Scientist: The target is ribonuclease VapC: MTAEHDGILDTSVVIALEHQDPSTLPLFPAITAVTLAELSAGPLAATDETTRANRQVRLQAVEASFDPIPLDADAARAFGRVAASLRATGRKRSARAYDALIAATAISRGLPVYTLNPDDFAGIDGLDVRTPRRPRREPED

The starting binder is: MKRLRMKDARREEEDDDDDESDDERELKRRLFVLLAFYDFVVTLMKAAKKTGDEEQVSSFKSFKERILEEIERLAERLER

Computed backbone of the complex, before any changes:
Amino acid sequence: MTAEHDGILDTSVVIALEHQDPSTLPLFPAITAVTLAELSAGPLAATDETTRANRQVRLQAVEASFDPIPLDADAARAFGRVAASLRATGRKRSARAYDALIAATAISRGLPVYTLNPDDFAGIDGLDVRTPRRPRREPED
Amino acid sequence: MKRLRMKDARREEEDDDDDESDDERELKRRLFVLLAFYDFVVTLMKAAKKTGDEEQVSSFKSFKERILEEIERLAERLER
């Protein structure tokens, strides 16, 4: 039985992880193979050396820290239902294949998706979508 | 140095740790995940320091300190 505090971080959360309040992240975070694929493309797409170096370090840290959930047959079957949900909303262009694959993985495992862009997951039946929050700075007196 | 991994906090077959309560085992798993987050952030912060990105360093430092607060809270629960 999966703990209620498990959750999948989508790519947006992983690339901005340090800007979030860690108490609003899942206690047992996971990523999908799709997120690893998106991160792996990041250094190669960089147009300057500082951006490339930063993306490479994050990719290396992610690969060392996570064992991504694979896109297995259960996720592939869930993808059909996700795609149907997105077509029913009438906006096929708004549903990126990567977001749909992350959602399918989450649905197949019964896990919520944590994202900074919840609108990208809107309309997908059976998906629990959560948004981490930024840390609150202590107010001055 | 060997890095901590999030997957190493996953539940394993429970055939050799029968004396721990499920709550205590869960707290230890949560503590391990927070330590892995700490290690992750320290790695990224060191890289940001080398590039001189002070805004990024500040963000990593803030995140690290909040992780330390959660680690301390959980460690106190495990003591009692």
């Amino acid at each position: 039985m999966t703990a209620e505090h498990d959750g999948i971080l989508d790519t947006s959360v992983v690339i901005a992880l340090e800007h979030q309040d860690p108490s609003t992240l899942p206690l047992f975070p996971a990523i999908t193979a799709v997120t690893l694929a998106e991160l792996s493309a990041g250094p190669l797409a960089a147009t300057d050396e500082t951006t490339r170096a930063n993306r490479q370090v994050r990719l290396q840290a992610v690969e060392a820290s996570f064992d991504p959930i694979p896109l297995d047959a259960d996720a592939a079957r869930a993808f059909g239902r996700v795609a149907a949900s997105l077509r029913a909303t009438g906006r096929k262009r708004s549903a990126r294949a990567y977001d749909a694959l992350i959602a399918a993985t989450a649905i197949s495992r019964g896990l919520p998706v944590y994202t900074l862009n919840p609108d990208d997951f809107a309309g997908i039946d059976g998906l629990d979508v959560r948004t981490p929050r930024r840390p609150r700075r202590e107010p001055e007196d | 140095m060997k890095r901590l991994r999030m997957k190493d906090a996953r539940r394993e077959e429970e055939d050799d740790d029968d004396d721990e309560s499920d709550d205590e085992r869960e707290l230890k798993r949560r503590l391990f995940v927070l330590l892995a987050f700490y290690d992750f952030v320290v790695t990224l912060m060191k890289a940001a320091k080398k590039t001189g990105d002070e805004e990024q360093v500040s963000s990593f430092k803030s995140f690290k300190e909040r992780i330390l607060e959660e680690i301390e809270r959980l460690a106190e629960r495990l003591e009692r």

All structures here are modelled, so every effect on binding is a prediction, not a measurement.

What happens to the binder with tyrosine in place of Leu44, arginine in place of Gln56, lysine in place of Phe63 and isoleucine in place of Arg66?

Colleague: That mutant ranks far lower than the starting design, our baseline. Originally, helix 2's Leu44 touches target Val57, while helix 3's Gln56, Phe63 and Arg66 cover target Leu17, Glu18 and Pro22. No reliable binding arrangement emerges, perhaps partly because lysine brings charge to a nonpolar patch.

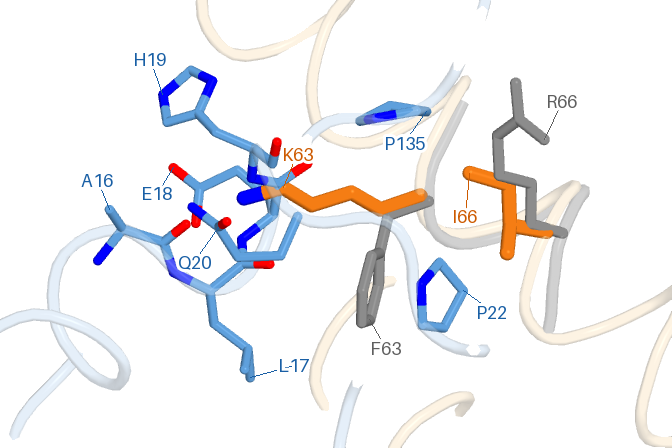
Lysine in place of Phe63 and isoleucine in place of Arg66 are overlaid on the earlier pose, with old side chains gray, new ones orange, and target residues including Leu17 and Pro22 blue. The close-ups each come from a single predicted structure, whose polar contacts are dashed; some don't hold up in repeat predictions, and the text doesn't count them.

Scientist: And asparagine in place of Lys7, in helix 1?

Colleague: It is expected to reduce affinity. Lys7 lies against target Asp67, so neutral asparagine may forfeit a charge attraction, though its own contacts are uncertain.

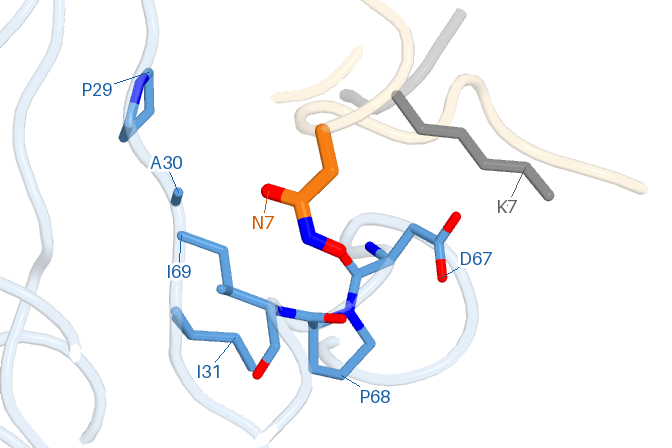
Asparagine in place of Lys7 appears with target Asp67 and Pro68.

Scientist: What about glycine in place of Thr43, asparagine in place of Ala47, and methionine in place of both Phe63 and Arg66?

Colleague: It underperforms badly in silico. In the baseline, Ala47 meets target Val57, Thr43 grazes it, and Phe63 and Arg66 share target Pro22. Glycine may loosen helix 2, but the mutant cannot be placed reliably.

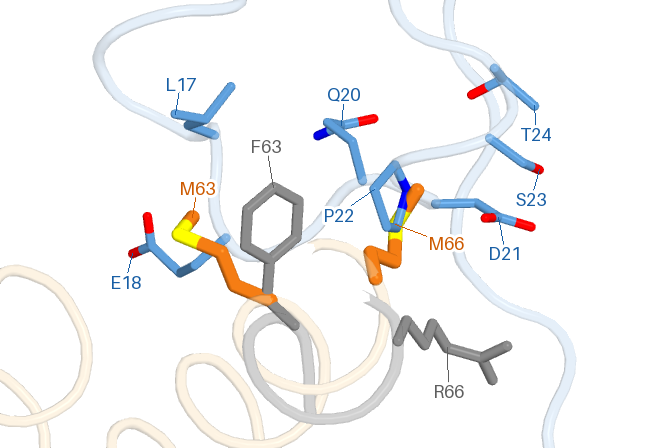
Methionines in place of Phe63 and Arg66 are overlaid on the earlier pose near target Glu18 and Pro22.

Scientist: Leucine in place of Arg11, in helix 1?

Colleague: It ranks about level and is not kept. Neither side chain touches the target consistently, and a new salt bridge from binder Arg10 to target Asp6 brings no net gain.

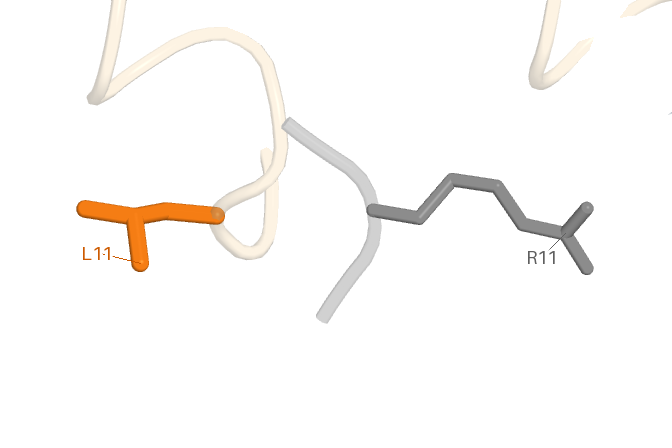
Leucine in place of Arg11 is shown with the old binder overlaid and no target residue nearby.

Scientist: What does methionine in place of Phe63 do alone?

Colleague: It ranks lower. Phe63 nestles among target Leu17, Glu18, Pro22 and Leu25, whereas the mutant's placement is uncertain. Methionine is also nonpolar, so the ring's flat, rigid shape probably matters.

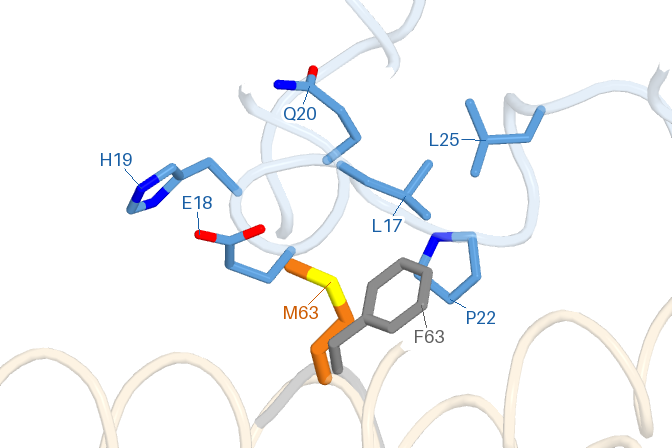
Methionine in place of Phe63 is overlaid on the earlier pose near target Leu17, Pro22 and Leu25.

Scientist: Histidine in place of Lys7, with isoleucine in place of Ala47?

Colleague: The pair is expected to reduce affinity. The binder shifts, and the respective contacts with target Asp67 and Val57 vanish without steady replacements.

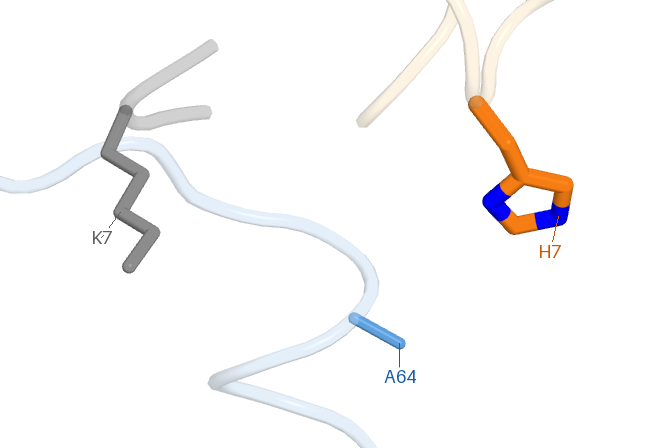
Histidine in place of Lys7 appears near target Ala64, with the old binder overlaid.

Scientist: How about leucine in place of both Arg30 and Phe40, along helix 2?

Colleague: That ranks far lower. Arg30 rests on target Leu27 and Phe28, and Phe40 spans target Leu17, Ala61 and Val62. The leucines may lack the reach, but there is no dependable pose to confirm it.

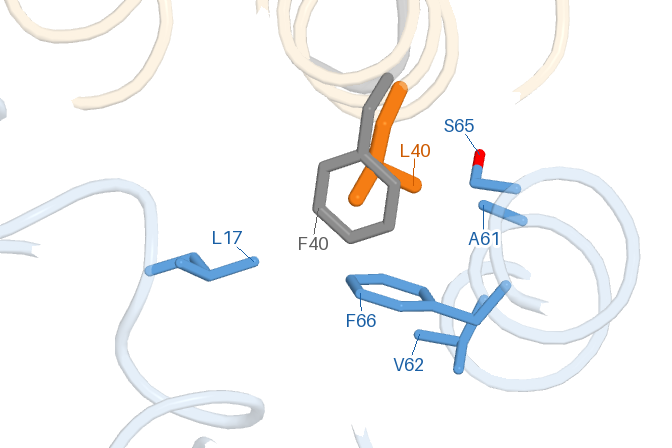
Leucine in place of Phe40 appears with target Leu17, Ala61 and Val62.

Scientist: Take valine in place of Arg29, glutamine in place of Leu44, leucine in place of Ala47 and arginine in place of Gln56.

Colleague: It underperforms in silico. Val29 keeps target Phe28, Gln44 loses target Ala61, Leu47 adds target Ala53 and Asn54, and Arg56 turns a hydrogen bond with target Glu18 into a salt bridge. However, the binder shifts and its Met6 loses a backbone hydrogen bond to target Ser65, so distant losses may outweigh local gains.

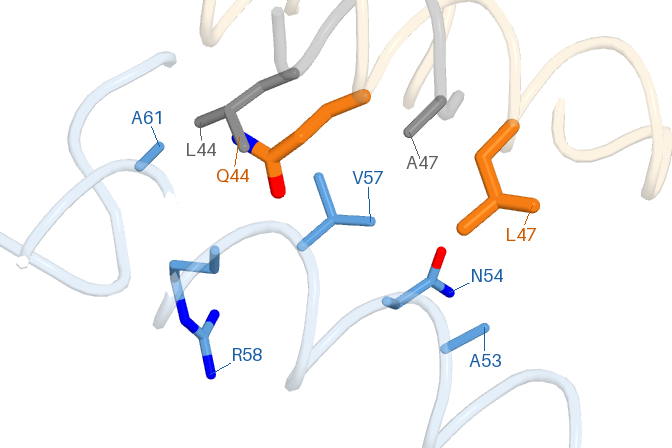
Glutamine in place of Leu44 and leucine in place of Ala47 appear with target Asn54, Val57 and Arg58.

Scientist: Tyrosine in place of Arg5, in the N-terminal loop, and methionine in place of Phe40?

Colleague: This is expected to enhance affinity and becomes the baseline. Arg5 only touched target Ser65. In a shifted pose, Tyr5 hydrogen-bonds to target Asp6, pairs backbones with target Asp67, and lies against target Phe28, Pro29, Ala30 and Ile69, a plausible home for a ring with a polar tip. Met40 trades target Leu17 for Phe66. Either substitution could be responsible.

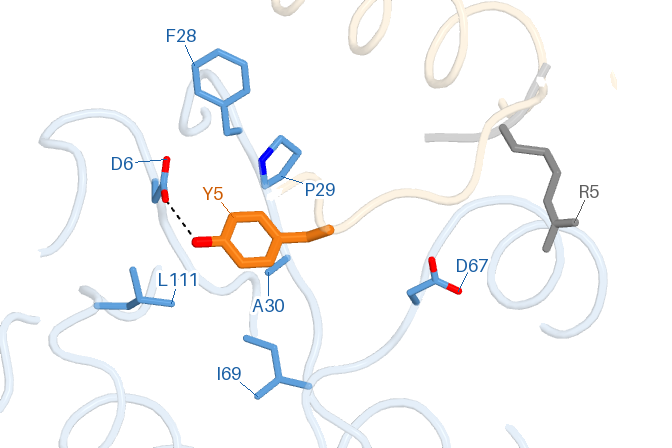
Tyrosine in place of Arg5 appears among target Asp6, Phe28 and Ile69, with the old binder overlaid.

Scientist: Now alanine in place of Arg3, threonine in place of Lys7, tyrosine in place of Arg29 and asparagine in place of Met40?

Colleague: The mutant ranks far lower. Baseline Lys7 now hydrogen-bonds to the target backbone at Glu63 and Ser65, and Met40 covers target Ala61, Val62 and Phe66. Polar asparagine probably suits that patch poorly, although the new contacts are unresolved.

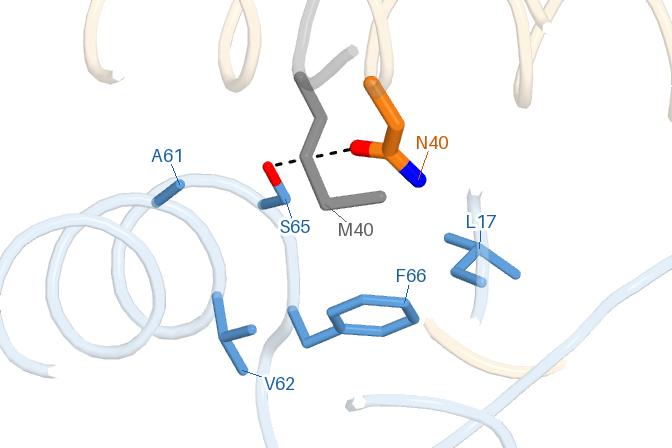
Asparagine in place of Met40 appears with target Ala61, Val62 and Phe66.

Scientist: Isoleucine in place of Glu26, in helix 2?

Colleague: It outperforms the baseline in silico and is carried forward. Both residues touch target Phe28, but a hydrocarbon likely suits that ring better than a carboxylate. Binder Arg30 also gains hydrogen bonds to the target backbone at Pro22 and Pro26.

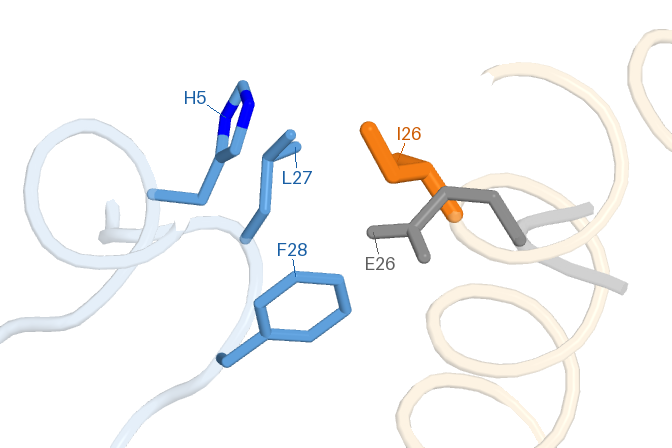
Isoleucine in place of Glu26 appears with target His5, Leu27 and Phe28.

Scientist: What of glutamine in place of both Ile26 and Ser62, alanine in place of Val33 and glycine in place of Ala36?

Colleague: Together they are expected to reduce affinity sharply. Gln26 leaves target Phe28, Ala33 only brushes target Pro29, Gly36 has no steady partner, and Gln62 lacks serine's hydrogen bond to target Glu138. Thinning helix 2's nonpolar face probably contributes.

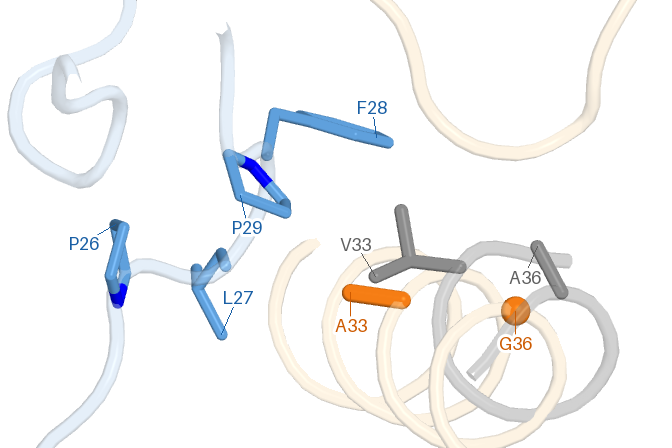
Alanine in place of Val33 and glycine in place of Ala36 appear with target Leu27 and Pro29.

Scientist: Valine in place of Tyr5, lysine in place of Leu44, tryptophan in place of Phe60 and leucine in place of Phe63?

Colleague: In silico, it underperforms heavily. No trustworthy pose emerges, but valine cannot reproduce tyrosine's hydrogen bond to target Asp6, and lysine may repel target Arg58, which Leu44 touches. Both rings against target Glu18 change too.

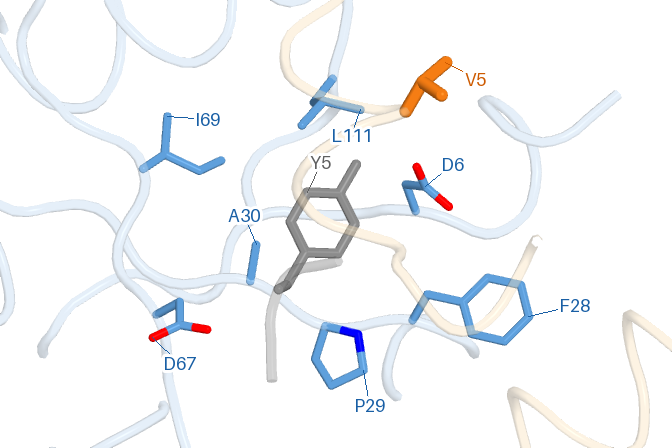
Valine in place of Tyr5 is overlaid on the earlier pose near target Asp6 and Phe28.

Scientist: And isoleucine in place of both Val33 and Leu44, serine in place of Phe63 and aspartate in place of Glu65?

Colleague: It ranks far lower. Binder Glu65 has no steady contact to lose, whereas small, polar serine seems unlikely to cover target Leu17 and Pro22 as Phe63 does. With the placement uncertain, the isoleucines may share the blame.

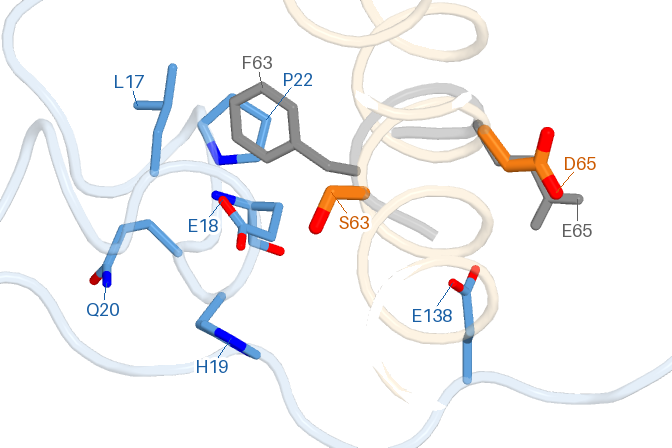
Serine in place of Phe63 and aspartate in place of Glu65 are overlaid on the earlier pose with target Leu17, Pro22 and Glu138.

Scientist: Methionine in place of Phe63, with tyrosine in place of Arg66?

Colleague: That is expected to reduce affinity greatly. Met63 keeps target Leu17 and Pro22 but loses Glu18 and Gln20, while Tyr66 exchanges target Asp21 and Pro135 for Ser23. The binder shifts, and its distant Tyr5 parts from target Asp6 and Phe28.

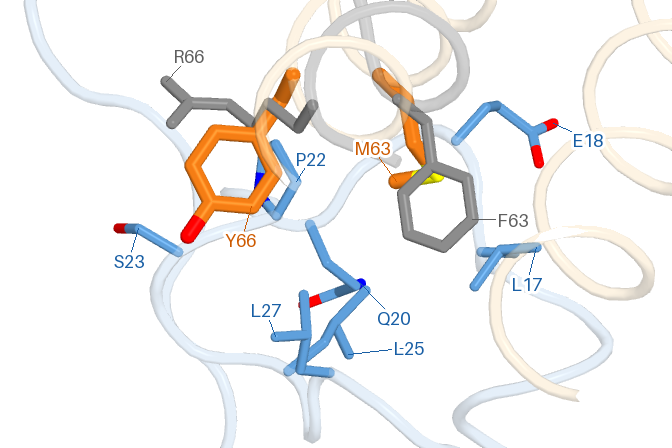
Methionine in place of Phe63 and tyrosine in place of Arg66 appear near target Leu17, Pro22 and Ser23, with the old binder overlaid.

Scientist: Leucine in place of Ala47, and phenylalanine in place of helix 3's Ile67?

Colleague: This pair ranks far lower. The originals touch target Val57 and Pro22 respectively. Larger side chains might crowd those spots, but without a credible pose the cause stays open.

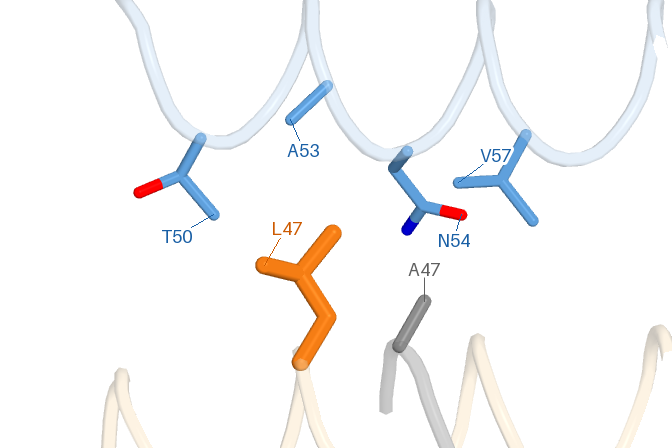
Leucine in place of Ala47 appears with target Asn54 and Val57.

Scientist: Leucine in place of Arg30, and tyrosine in place of helix 3's Ser62?

Colleague: It underperforms by a wide margin in silico. Leucine's side chain cannot make arginine's hydrogen bonds to the target backbone, and Ser62's bond to target Glu138 may also go. The mutant's contacts are uncertain.

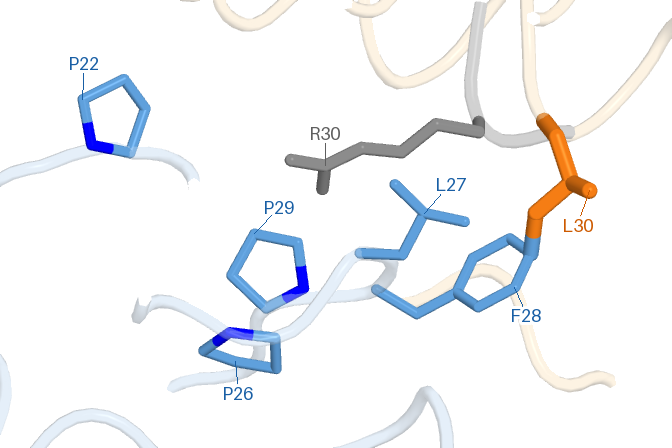
Leucine in place of Arg30 appears with target Pro22, Pro26 and Leu27.

Scientist: Lysine in place of Arg10, histidine in place of Arg30, asparagine in place of Ala47 and glutamine in place of Thr51?

Colleague: This mutant ranks higher and becomes the baseline. On helix 2, Asn47 keeps target Val57 and adds a hydrogen bond to target Asn54, while Gln51 adds one to target Thr50. His30 retains the backbone bond to target Leu27, losing those to Pro22 and Pro26, and helix 1's Lys10 gives up a salt bridge with target Asp67. The new bonds may outweigh the losses, but no substitution is isolated.

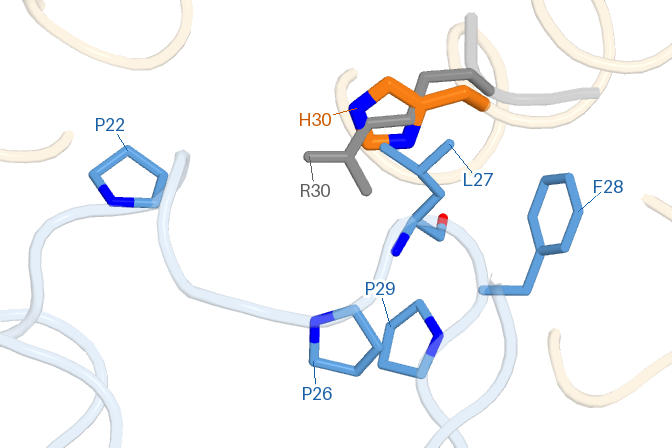
Histidine in place of Arg30 appears with target Pro26, Leu27 and Phe28.

Scientist: Proline in place of Lys10, leucine in place of both Ala36 and Phe60, and tryptophan in place of Arg66?

Colleague: They are expected to reduce affinity substantially. Leu36 and Leu60 keep their predecessors' contacts, but Trp66 swaps target Pro135 for Ser23. The pose shifts, and binder His30 loses its hydrogen bond to target Leu27. Pro10 has no steady contact but may distort helix 1.

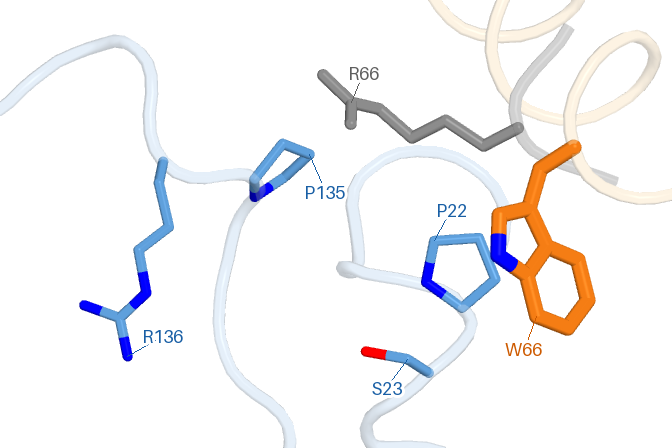
Tryptophan in place of Arg66 appears near target Pro22, Ser23 and Pro135, with the old binder overlaid.

Scientist: Which design is best overall?

Colleague: The one carrying Tyr5, Lys10, Ile26, His30, Met40, Asn47 and Gln51. It ranks far higher than the start and has a confidently predicted interface: MKRLYMKDAKREEEDDDDDESDDERILKRHLFVLLAFYDMVVTLMKNAKKQGDEEQVSSFKSFKERILEEIERLAERLER

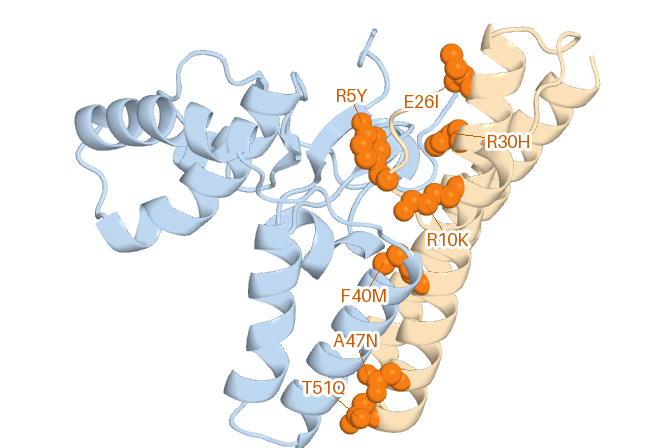
The final complex shows the target in pale blue, the binder in pale orange, and side chains differing from the start as orange spheres.

Scientist: So what does this target want from a binder?

Colleague: The predictions favor nonpolar contacts bordered by hydrogen bonds. Single substitutions support the binder's aromatic Phe63 against target Leu17 and Pro22, nonpolar Ile26 against target Phe28, and Lys7, which ends up bonding to the target backbone at Glu63 and Ser65.

Combined substitutions suggest, less firmly, Tyr5 beside target Asp6 and Phe28, nonpolar Val33 on target Pro29, and Met40 and Leu44 along the target helix from Val57 to Ser65. They also favor a hydrogen-bond donor at binder position 30, and amides at 47 and 51 facing target Asn54 and Thr50.

The predictions argue against replacing binder Phe63 and, more tentatively, against replacing Arg66, putting leucine at 30 or bulky hydrocarbons at 47, or introducing glycine or proline into the helices.